The target is a uracil-DNA glycosylase-like domain-containing protein from Actinomycetes.

Target sequence: MSQGPEGYDAGPYVPEGAGLRALRDAAAGCQGCPLYREATQTVFGAGDTSARMLLVGEQPGDQEDRQGRPFVGPAGGVLDRALGEAGIDPEGTYVTNAVKHFKFEPARRGKRRIHKAPDLKEIRACKPWLAEERAAMHAGLVADLKVAARLLG

Starting minibinder sequence: SPSSESDEARFDRMFARMERMFAEFREEARRRGLRRRPVPRIVDLSTGEVEPLRDRNGEPFLVDADQ

Computed backbone of the complex, before any changes:
């Protein structure tokens, strides 16, 4: 992996061993790559640790950036339809993106912002957030399995 | 022990798979002249499997880039 001189890394902003609420609060201040400069806000994942299915997109879009929530724009509609066709209960899912800031082409006056794919450097810089989201989900799964094991014994 | 897979190592493998799937999707969209982005990947937390969401024709779901 190439590590440019800019020091692309969200790691310093991520609290260790935190739950999803604390991670979300900390992520609001992440400056681990340059994308925070033009984005309206951080868009963190949504759901809770009782969810068993983790869904990972690439990055927020324009409506997600404006609202601060993942998958609330047209991508959200496509996701909802896909989950329905797959027979997956959306309440059993935690949804997030690999990159937590909207990246878009340079603004044109009066024009809507057009999505631009993140670079690998940006995706990898944001990786520590996804690692902690998954860790929080895994801990929730283990806790639920321990409760189930006690009920069966 | 480096011979037993740590949770960090499992995550790193899953992340690498996800990176590759995003890159492959962008290349396919570019070849087709489409400005679209991938729909989320499913990660099964119990097994660590990473799977794309696909329609009934086996094709990935697509979202327009201006969305």
């Amino acid at each position: 992996m190439s590590q440019g001189p800019e020091g692309y890394d969200a790691g310093p902003y991520v609290p260790e061993g935190a739950g999803l609420r604390a991670l979300r609060d900390a992520a609001a201040g992440c400056q681990g790559c340059p994308l925070y400069r033009e984005a309206t806000q951080t868009v963190f994942g949504a759901g809770d640790t009782s969810a068993r299915m983790l869904l990972v997109g690439e990055q927020p879009g324009d409506q997600e950036d404006r609202q601060g929530r993942p998958f609330v724009g047209p991508a959200g509609g496509v996701l909802d339809r896909a989950l329905g066709e797959a027979g997956i209960d959306p309440e059993g899912t935690y949804v997030t993106n690999a990159v937590k800031h909207f990246k878009f082409e340079p603004a044109r006056r009066g024009k809507r912002r057009i999505h631009k794919a993140p670079d690998l450097k940006e995706i990898r810089a944001c990786k520590p957030w996804l690692a902690e989201e998954r860790a929080a989900m895994h801990a929730g799964l283990v806790a639920d399995l321990k409760v189930a094991a006690r009920l069966l014994g | 022990s480096p011979s037993s897979e740590s949770d960090e190592a499992r995550f790193d493998r899953m992340f690498a798979r996800m990176e590759r799937m995003f890159a492959e999707f962008r290349e396919e969209a570019r070849r087709r002249g489409l400005r679209r982005r991938p729909v989320p990947r499913i990660v099964d937390l119990s097994t660590g499997e990473v799977e794309p969401l696909r329609d009934r024709n086996g094709e990935p779901f697509l979202v327009d880039a201006d969305q």

All structures and binding effects described here are computed, and however plausible, they remain predictions that have not been measured.

The first variant carries Leu62→Ile, at a binder loop residue that only grazes the target's Val78. The modelled interaction is essentially unchanged. Ile62 makes the same marginal contact, while the binder's Ala65 and Asp66 lose their contacts with target His115 and Ile114. So peripheral a side chain probably gains little from a change of shape, and the starting design is retained.

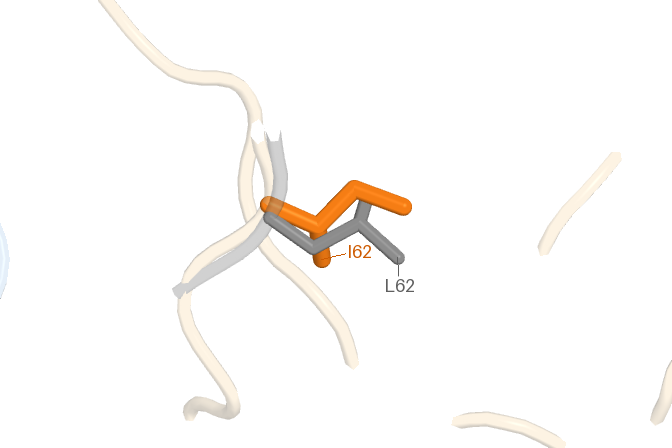
Leu62→Ile, with the old side chain in gray and the new one in orange; target residues, blue in the close-ups, are too distant to be drawn here. Dashes in these pictures mark polar contacts in a single prediction; the text goes by what most predictions agree on, which may be fewer bonds.

Leu53→Tyr and Asp66→Asn together alter loop residues that rest against the target's Ala82 and Ile114, respectively. By the model, this variant is about as likely to bind as the starting design, and it is set aside. Tyr53 hydrogen-bonds to the backbone of target Ala82 and Leu83 and reaches Ala86, but Asn66 has no stable partner, and binder residues 40, 43 and 46 lose contacts. Gains and losses may cancel.

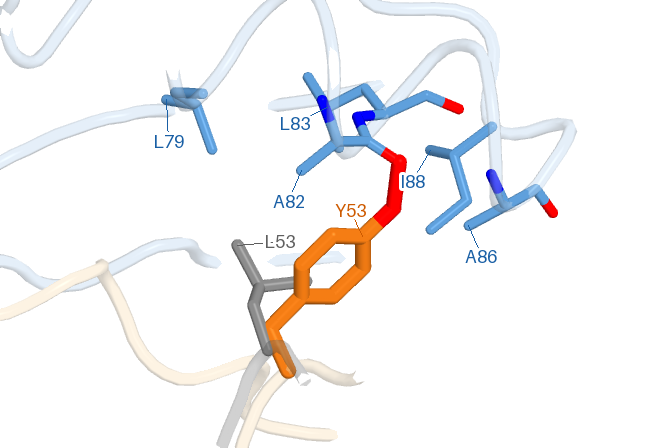
Leu53→Tyr, with target Leu79, Ala82, Leu83, Ala86 and Ile88.

Asp66→Ser changes only the residue lying against target Ile114. The effect is computed to be neutral, and the mutation is not kept. Like asparagine, serine makes no lasting contact here, which suggests that the contact with Ile114 contributes little.

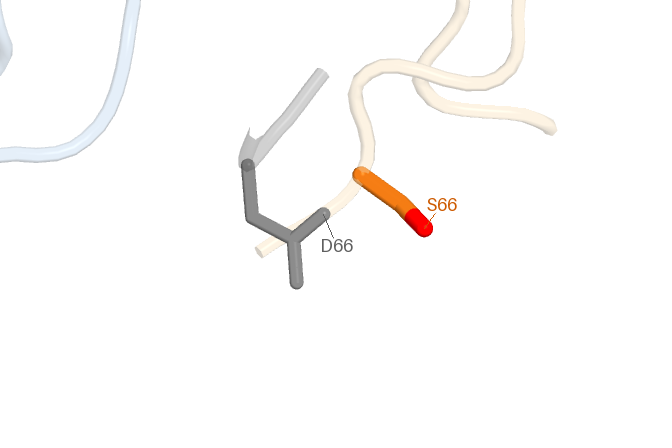
Asp66→Ser, with the old binder laid onto the new pose and no target residue near enough to be drawn.

Ser46→Lys replaces a loop residue that hydrogen-bonds to the target's Arg52. In silico, the variant performs on a par with the starting design, which stays in place. Lys46 merely brushes Arg52, so the hydrogen bond appears dispensable, and the flexible lysine can probably keep its charge away from the arginine.

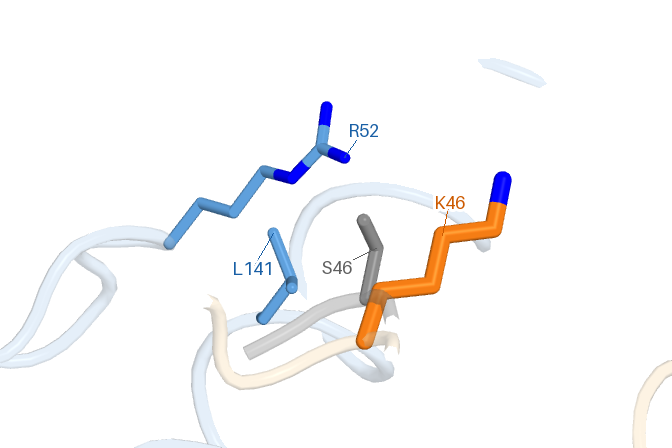
Ser46→Lys, with target Arg52 and Leu141.

Phe11→Ile falls in the binder's first helix, where the aromatic ring lies across Lys127, Leu130, Ala131 and Arg134 of a target helix. The modelled interaction gets weaker, and the mutation is rejected. Of these partners, Ile11 keeps only Ala131. The shorter, branched side chain probably cannot cover both the leucine and the aliphatic stems of the lysine and arginine, and a new contact between binder Met14 and Leu130 does not compensate.

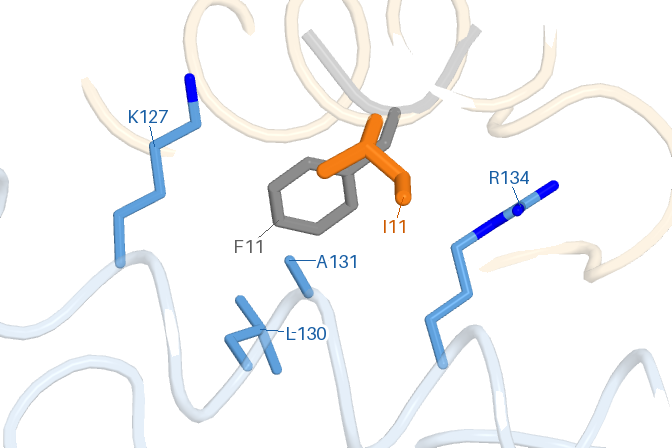
Phe11→Ile, with target Lys127, Leu130, Ala131 and Arg134.

Ala65→Gly affects a residue near the binder's C-terminus whose backbone hydrogen-bonds to that of target His115. Predicted stability of the complex hardly moves, so alanine stays. Gly65 has no persistent contact, perhaps because glycine loosens the tail, and the result implies that this hydrogen bond is not an anchor.

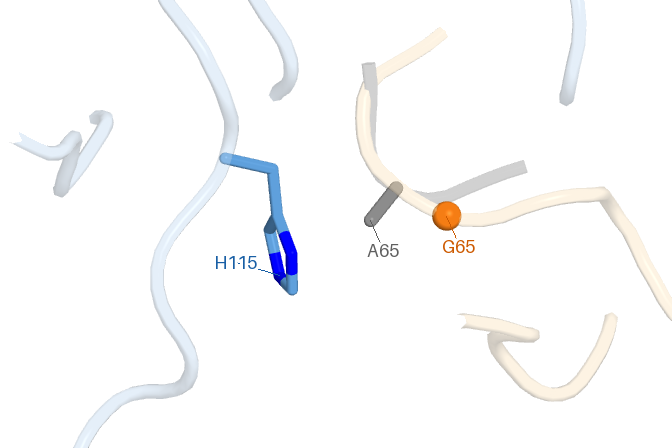
Ala65→Gly, with target His115.

Phe15→Leu lies one helical turn beyond Phe11, at a ring that contacts the target's Ile123, Arg124, Lys127 and Leu130. This variant is far less likely to bind, by the model, and is discarded. No reliable bound arrangement emerges, so the new contacts cannot be described. Leucine is also hydrophobic, which suggests that the site depends on the size and flat face of the ring.

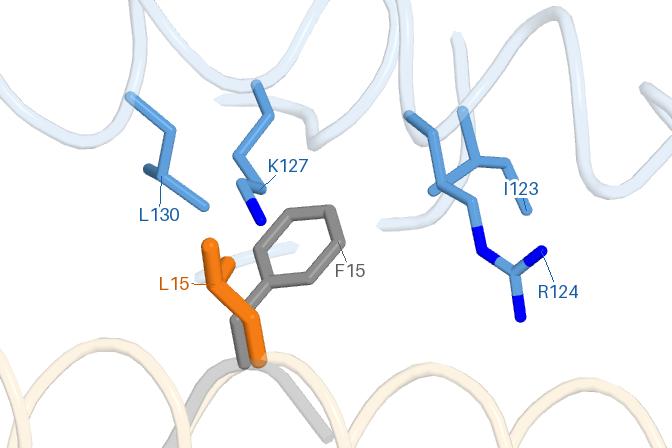
Phe15→Leu, with target Ile123, Arg124, Lys127 and Leu130.

The next variant combines Ile42→Val with Ala65→Pro. Ile42, in the binder's first strand, sits against target Met53 and Leu55, and Ala65 makes the backbone bond to His115. The pair is computed to be neither favorable nor unfavorable and is not adopted. Val42 keeps Leu55 but loses Met53, consistent with its smaller size. Pro65, which has no amide hydrogen to donate, rests on His115 without the hydrogen bond. Elsewhere, binder Arg37 trades its bond to the backbone of target Gln59 for a salt bridge with Glu58.

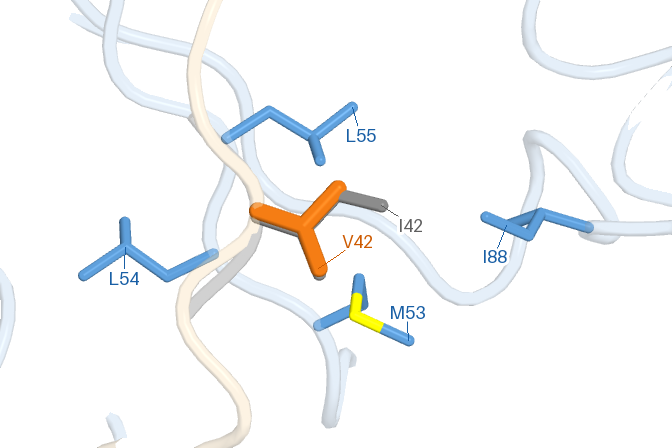
Ile42→Val, with target Met53, Leu54, Leu55 and Ile88.

Arg41→Lys changes a strand residue that pairs with the target's Val56 through a backbone hydrogen bond. The modelled interaction holds level, and the starting design remains the best design so far. Lys41 keeps both the bond and the positive charge, so little change is to be expected.

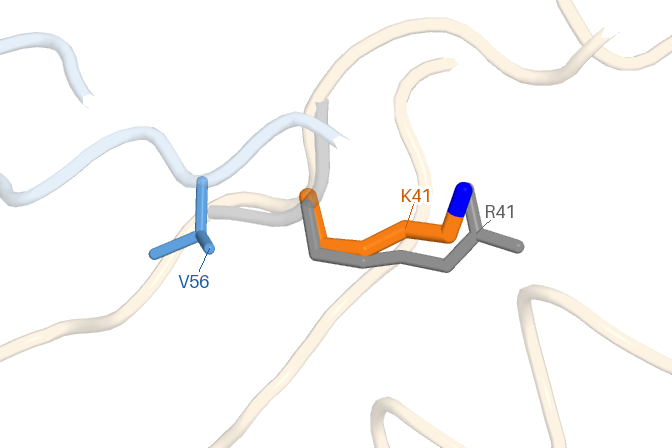
Arg41→Lys, with target Val56.

Arg41→Leu places a nonpolar side chain at the same position, where arginine's contact is the backbone bond to target Val56. The mutation is predicted to stabilize the complex, and the variant becomes the best design so far. Leu41 keeps that bond and adds no contact, so the contacts do not explain the gain. Since lysine made no difference, an uncharged, hydrophobic residue may better suit a strand paired with the nonpolar target segment from Leu54 to Val56.

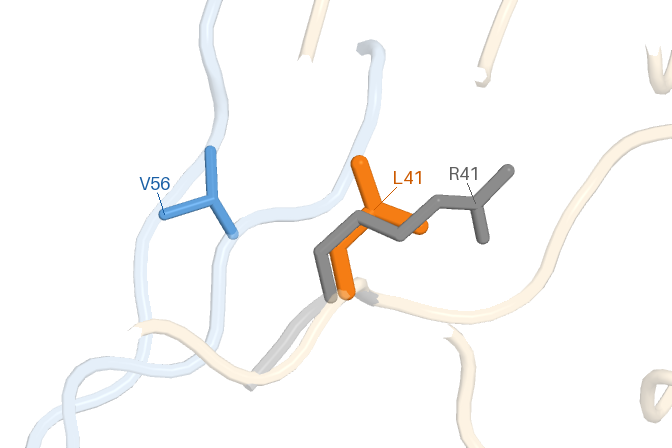
Arg41→Leu, with target Val56.

With Leu41 in place, Gln67→His alters the binder's C-terminal residue, which touches target Pro74. The variant matches the best design so far in silico and is not carried forward. His67 keeps Pro74 and adds a backbone hydrogen bond to target Asp62, while binder Arg35 loses a salt bridge with Glu105 and binder Val39 and Pro40 lose some packing. A bond at a mobile chain end is probably worth little.

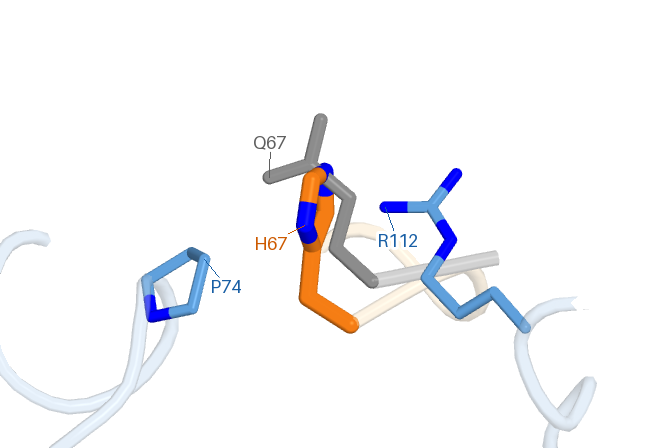
Gln67→His, with target Pro74 and Arg112.

Val39→Pro lies in the loop leading into the binder's first strand, where valine contacts the target's Val78 and Leu79. The modelled interaction gets stronger, and Pro39 joins Leu41 in the best design so far. Pro39 itself only skims target Val56. Binder Pro38 now meets Glu58 and binder Leu53 meets Leu79, whereas binder Pro40 loses Leu55 and Gly57. Direct contacts give no clear explanation, but proline may stiffen the loop in a shape suited to binding.

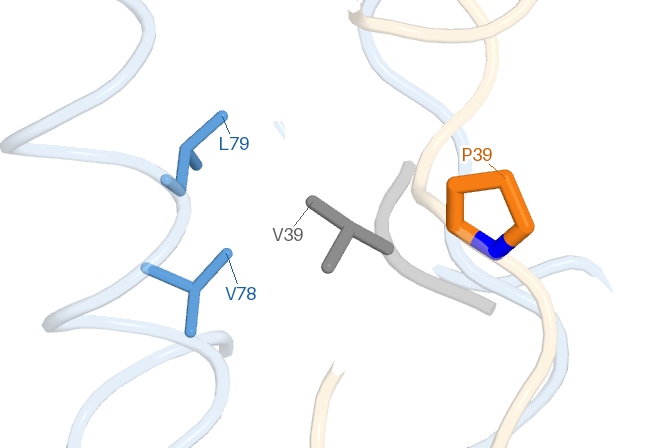
Val39→Pro, with target Val78 and Leu79.

Gly48→Leu adds a side chain in the binder's second strand, at a position with no regular target contact. By the model, binding is no more or less likely, and glycine is kept. Leu48 reaches the target's Arg134, but binder Met14 loses that same residue, so one contact may simply replace another.

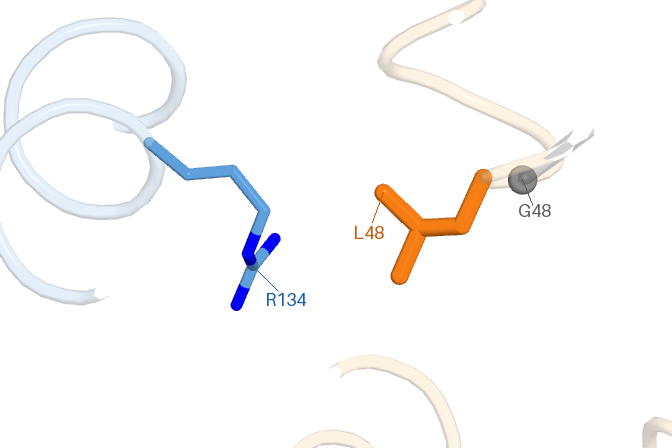
Gly48→Leu, with target Arg134.

Val43→Arg changes a first-strand residue that both packs against target Leu54 and hydrogen-bonds to its backbone. The mutation is computed to be strongly unfavorable and is rejected. The backbone bond survives, but Arg43 gives up the packing on Leu54 and lies against the target's Arg134, bringing like charges together. Binder Met14 and Leu45 both lose Arg134, and Leu45 also loses Leu54. Repulsion and disrupted nonpolar packing are the likely causes.

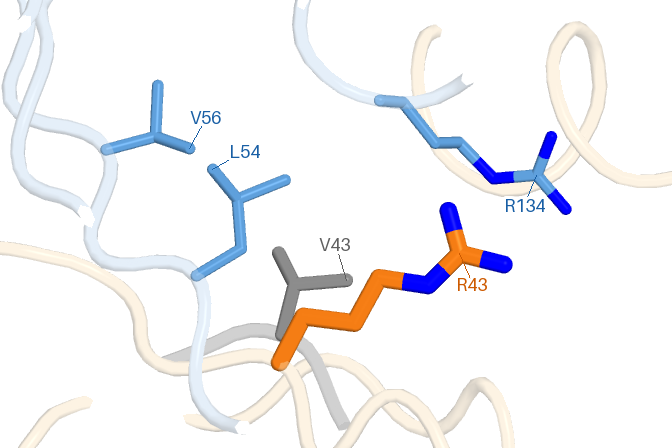
Val43→Arg, with target Leu54, Val56 and Arg134.

Arg36→Tyr and Pro40→Met both fall in the loop before the first strand. In the best design so far, Arg36 has no consistent partner and Pro40 touches only target Phe71. The double variant outperforms that design in silico, and both mutations are carried forward. Tyr36 hydrogen-bonds to the target's Glu58 and rests on Glu58 and Ala117, while binder Arg26 loses its salt bridge to Glu58 and binder Arg37 loses Gln59 and His115. Met40 extends across target Leu55, Val56, Gly57, Phe71 and Leu79, a nonpolar patch well suited to a long, flexible side chain. Either mutation or both could account for the gain.

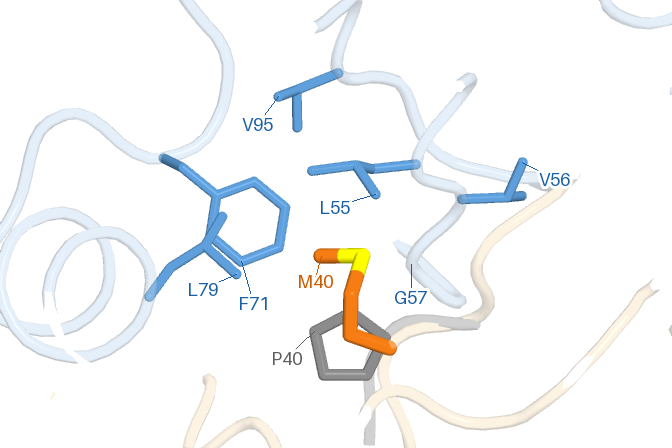
Pro40→Met, with target Leu55, Val56, Gly57, Phe71, Leu79 and Val95.

Val43→Met returns to the valine that packs and pairs with target Leu54. Predicted stability is about the same, and valine is retained. Met43 keeps both interactions and reaches target Val56, which binder Met18 in turn loses. Taken with the arginine result, this suggests that the position accepts a longer side chain if it is nonpolar.

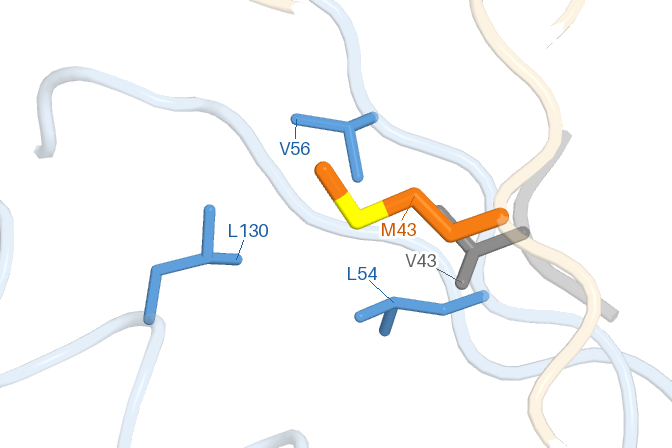
Val43→Met, with target Leu54, Val56 and Leu130.

Ile42→Ala is paired with Leu45→Ile. Ile42 contacts target Leu55, while Leu45, just past the strand, bonds to the backbone of target Arg52 and packs against Arg52, Leu54, Arg134 and Met137. The modelled interaction shows no real change, and neither mutation is kept. Ala42 makes only glancing contacts with the target strand, and Ile45 keeps most of leucine's interactions while exchanging Arg134 for His138. The strand pairing may hold the register despite the smaller side chain at 42, although the individual effects cannot be separated.

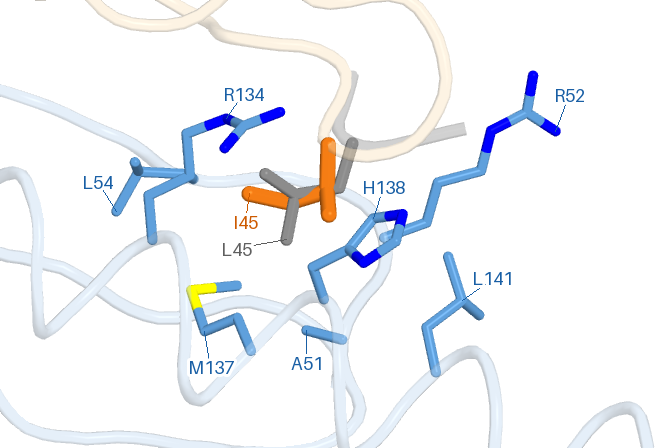
Leu45→Ile, with target Ala51, Arg52, Leu54, Arg134, Met137, His138 and Leu141.

The best design overall carries Arg36→Tyr, Val39→Pro, Pro40→Met and Arg41→Leu. It far outperforms the starting design in silico, and its interface is predicted with confidence.

Final sequence: SPSSESDEARFDRMFARMERMFAEFREEARRRGLRYRPPMLIVDLSTGEVEPLRDRNGEPFLVDADQ

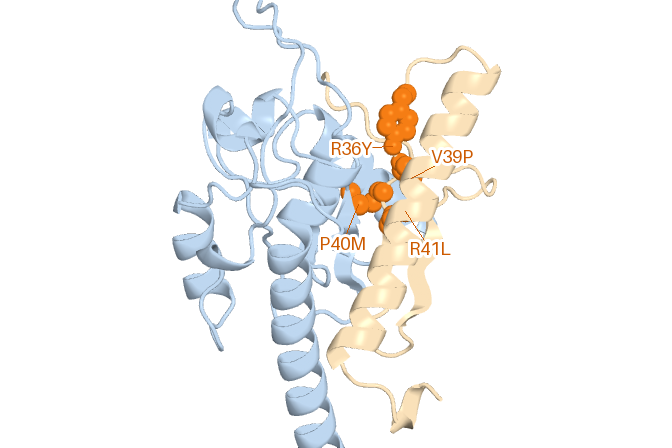
The final complex, with the target in pale blue, the binder in pale orange and the side chains that differ from the start as orange spheres.

For this target, the predictions favor a binder helix that lays large aromatic rings at positions 11 and 15 against the target surface from Ile123 to Arg134. Salt bridges flank these rings, from binder Asp7, Asp12 and Glu19 to target Arg134, Lys127 and Arg124, respectively, although their importance is untested. The predictions also favor a strand that pairs with target Arg52, Leu54 and Val56, with leucine in preference to a basic residue at binder position 41 and nonpolar side chains at 43 and 45. In the preceding loop, they favor proline at 39 and the combination of Tyr36 at target Glu58 with Met40 on the patch around target Phe71 and Leu79.

The substitutions tried at binder positions 42, 46, 48, 53, 62 and 65 to 67, some only in pairs, make little predicted difference. The changes to avoid, by the model, are smaller aliphatic replacements for Phe11 and especially Phe15, and a positive charge at position 43, next to the target's Arg134.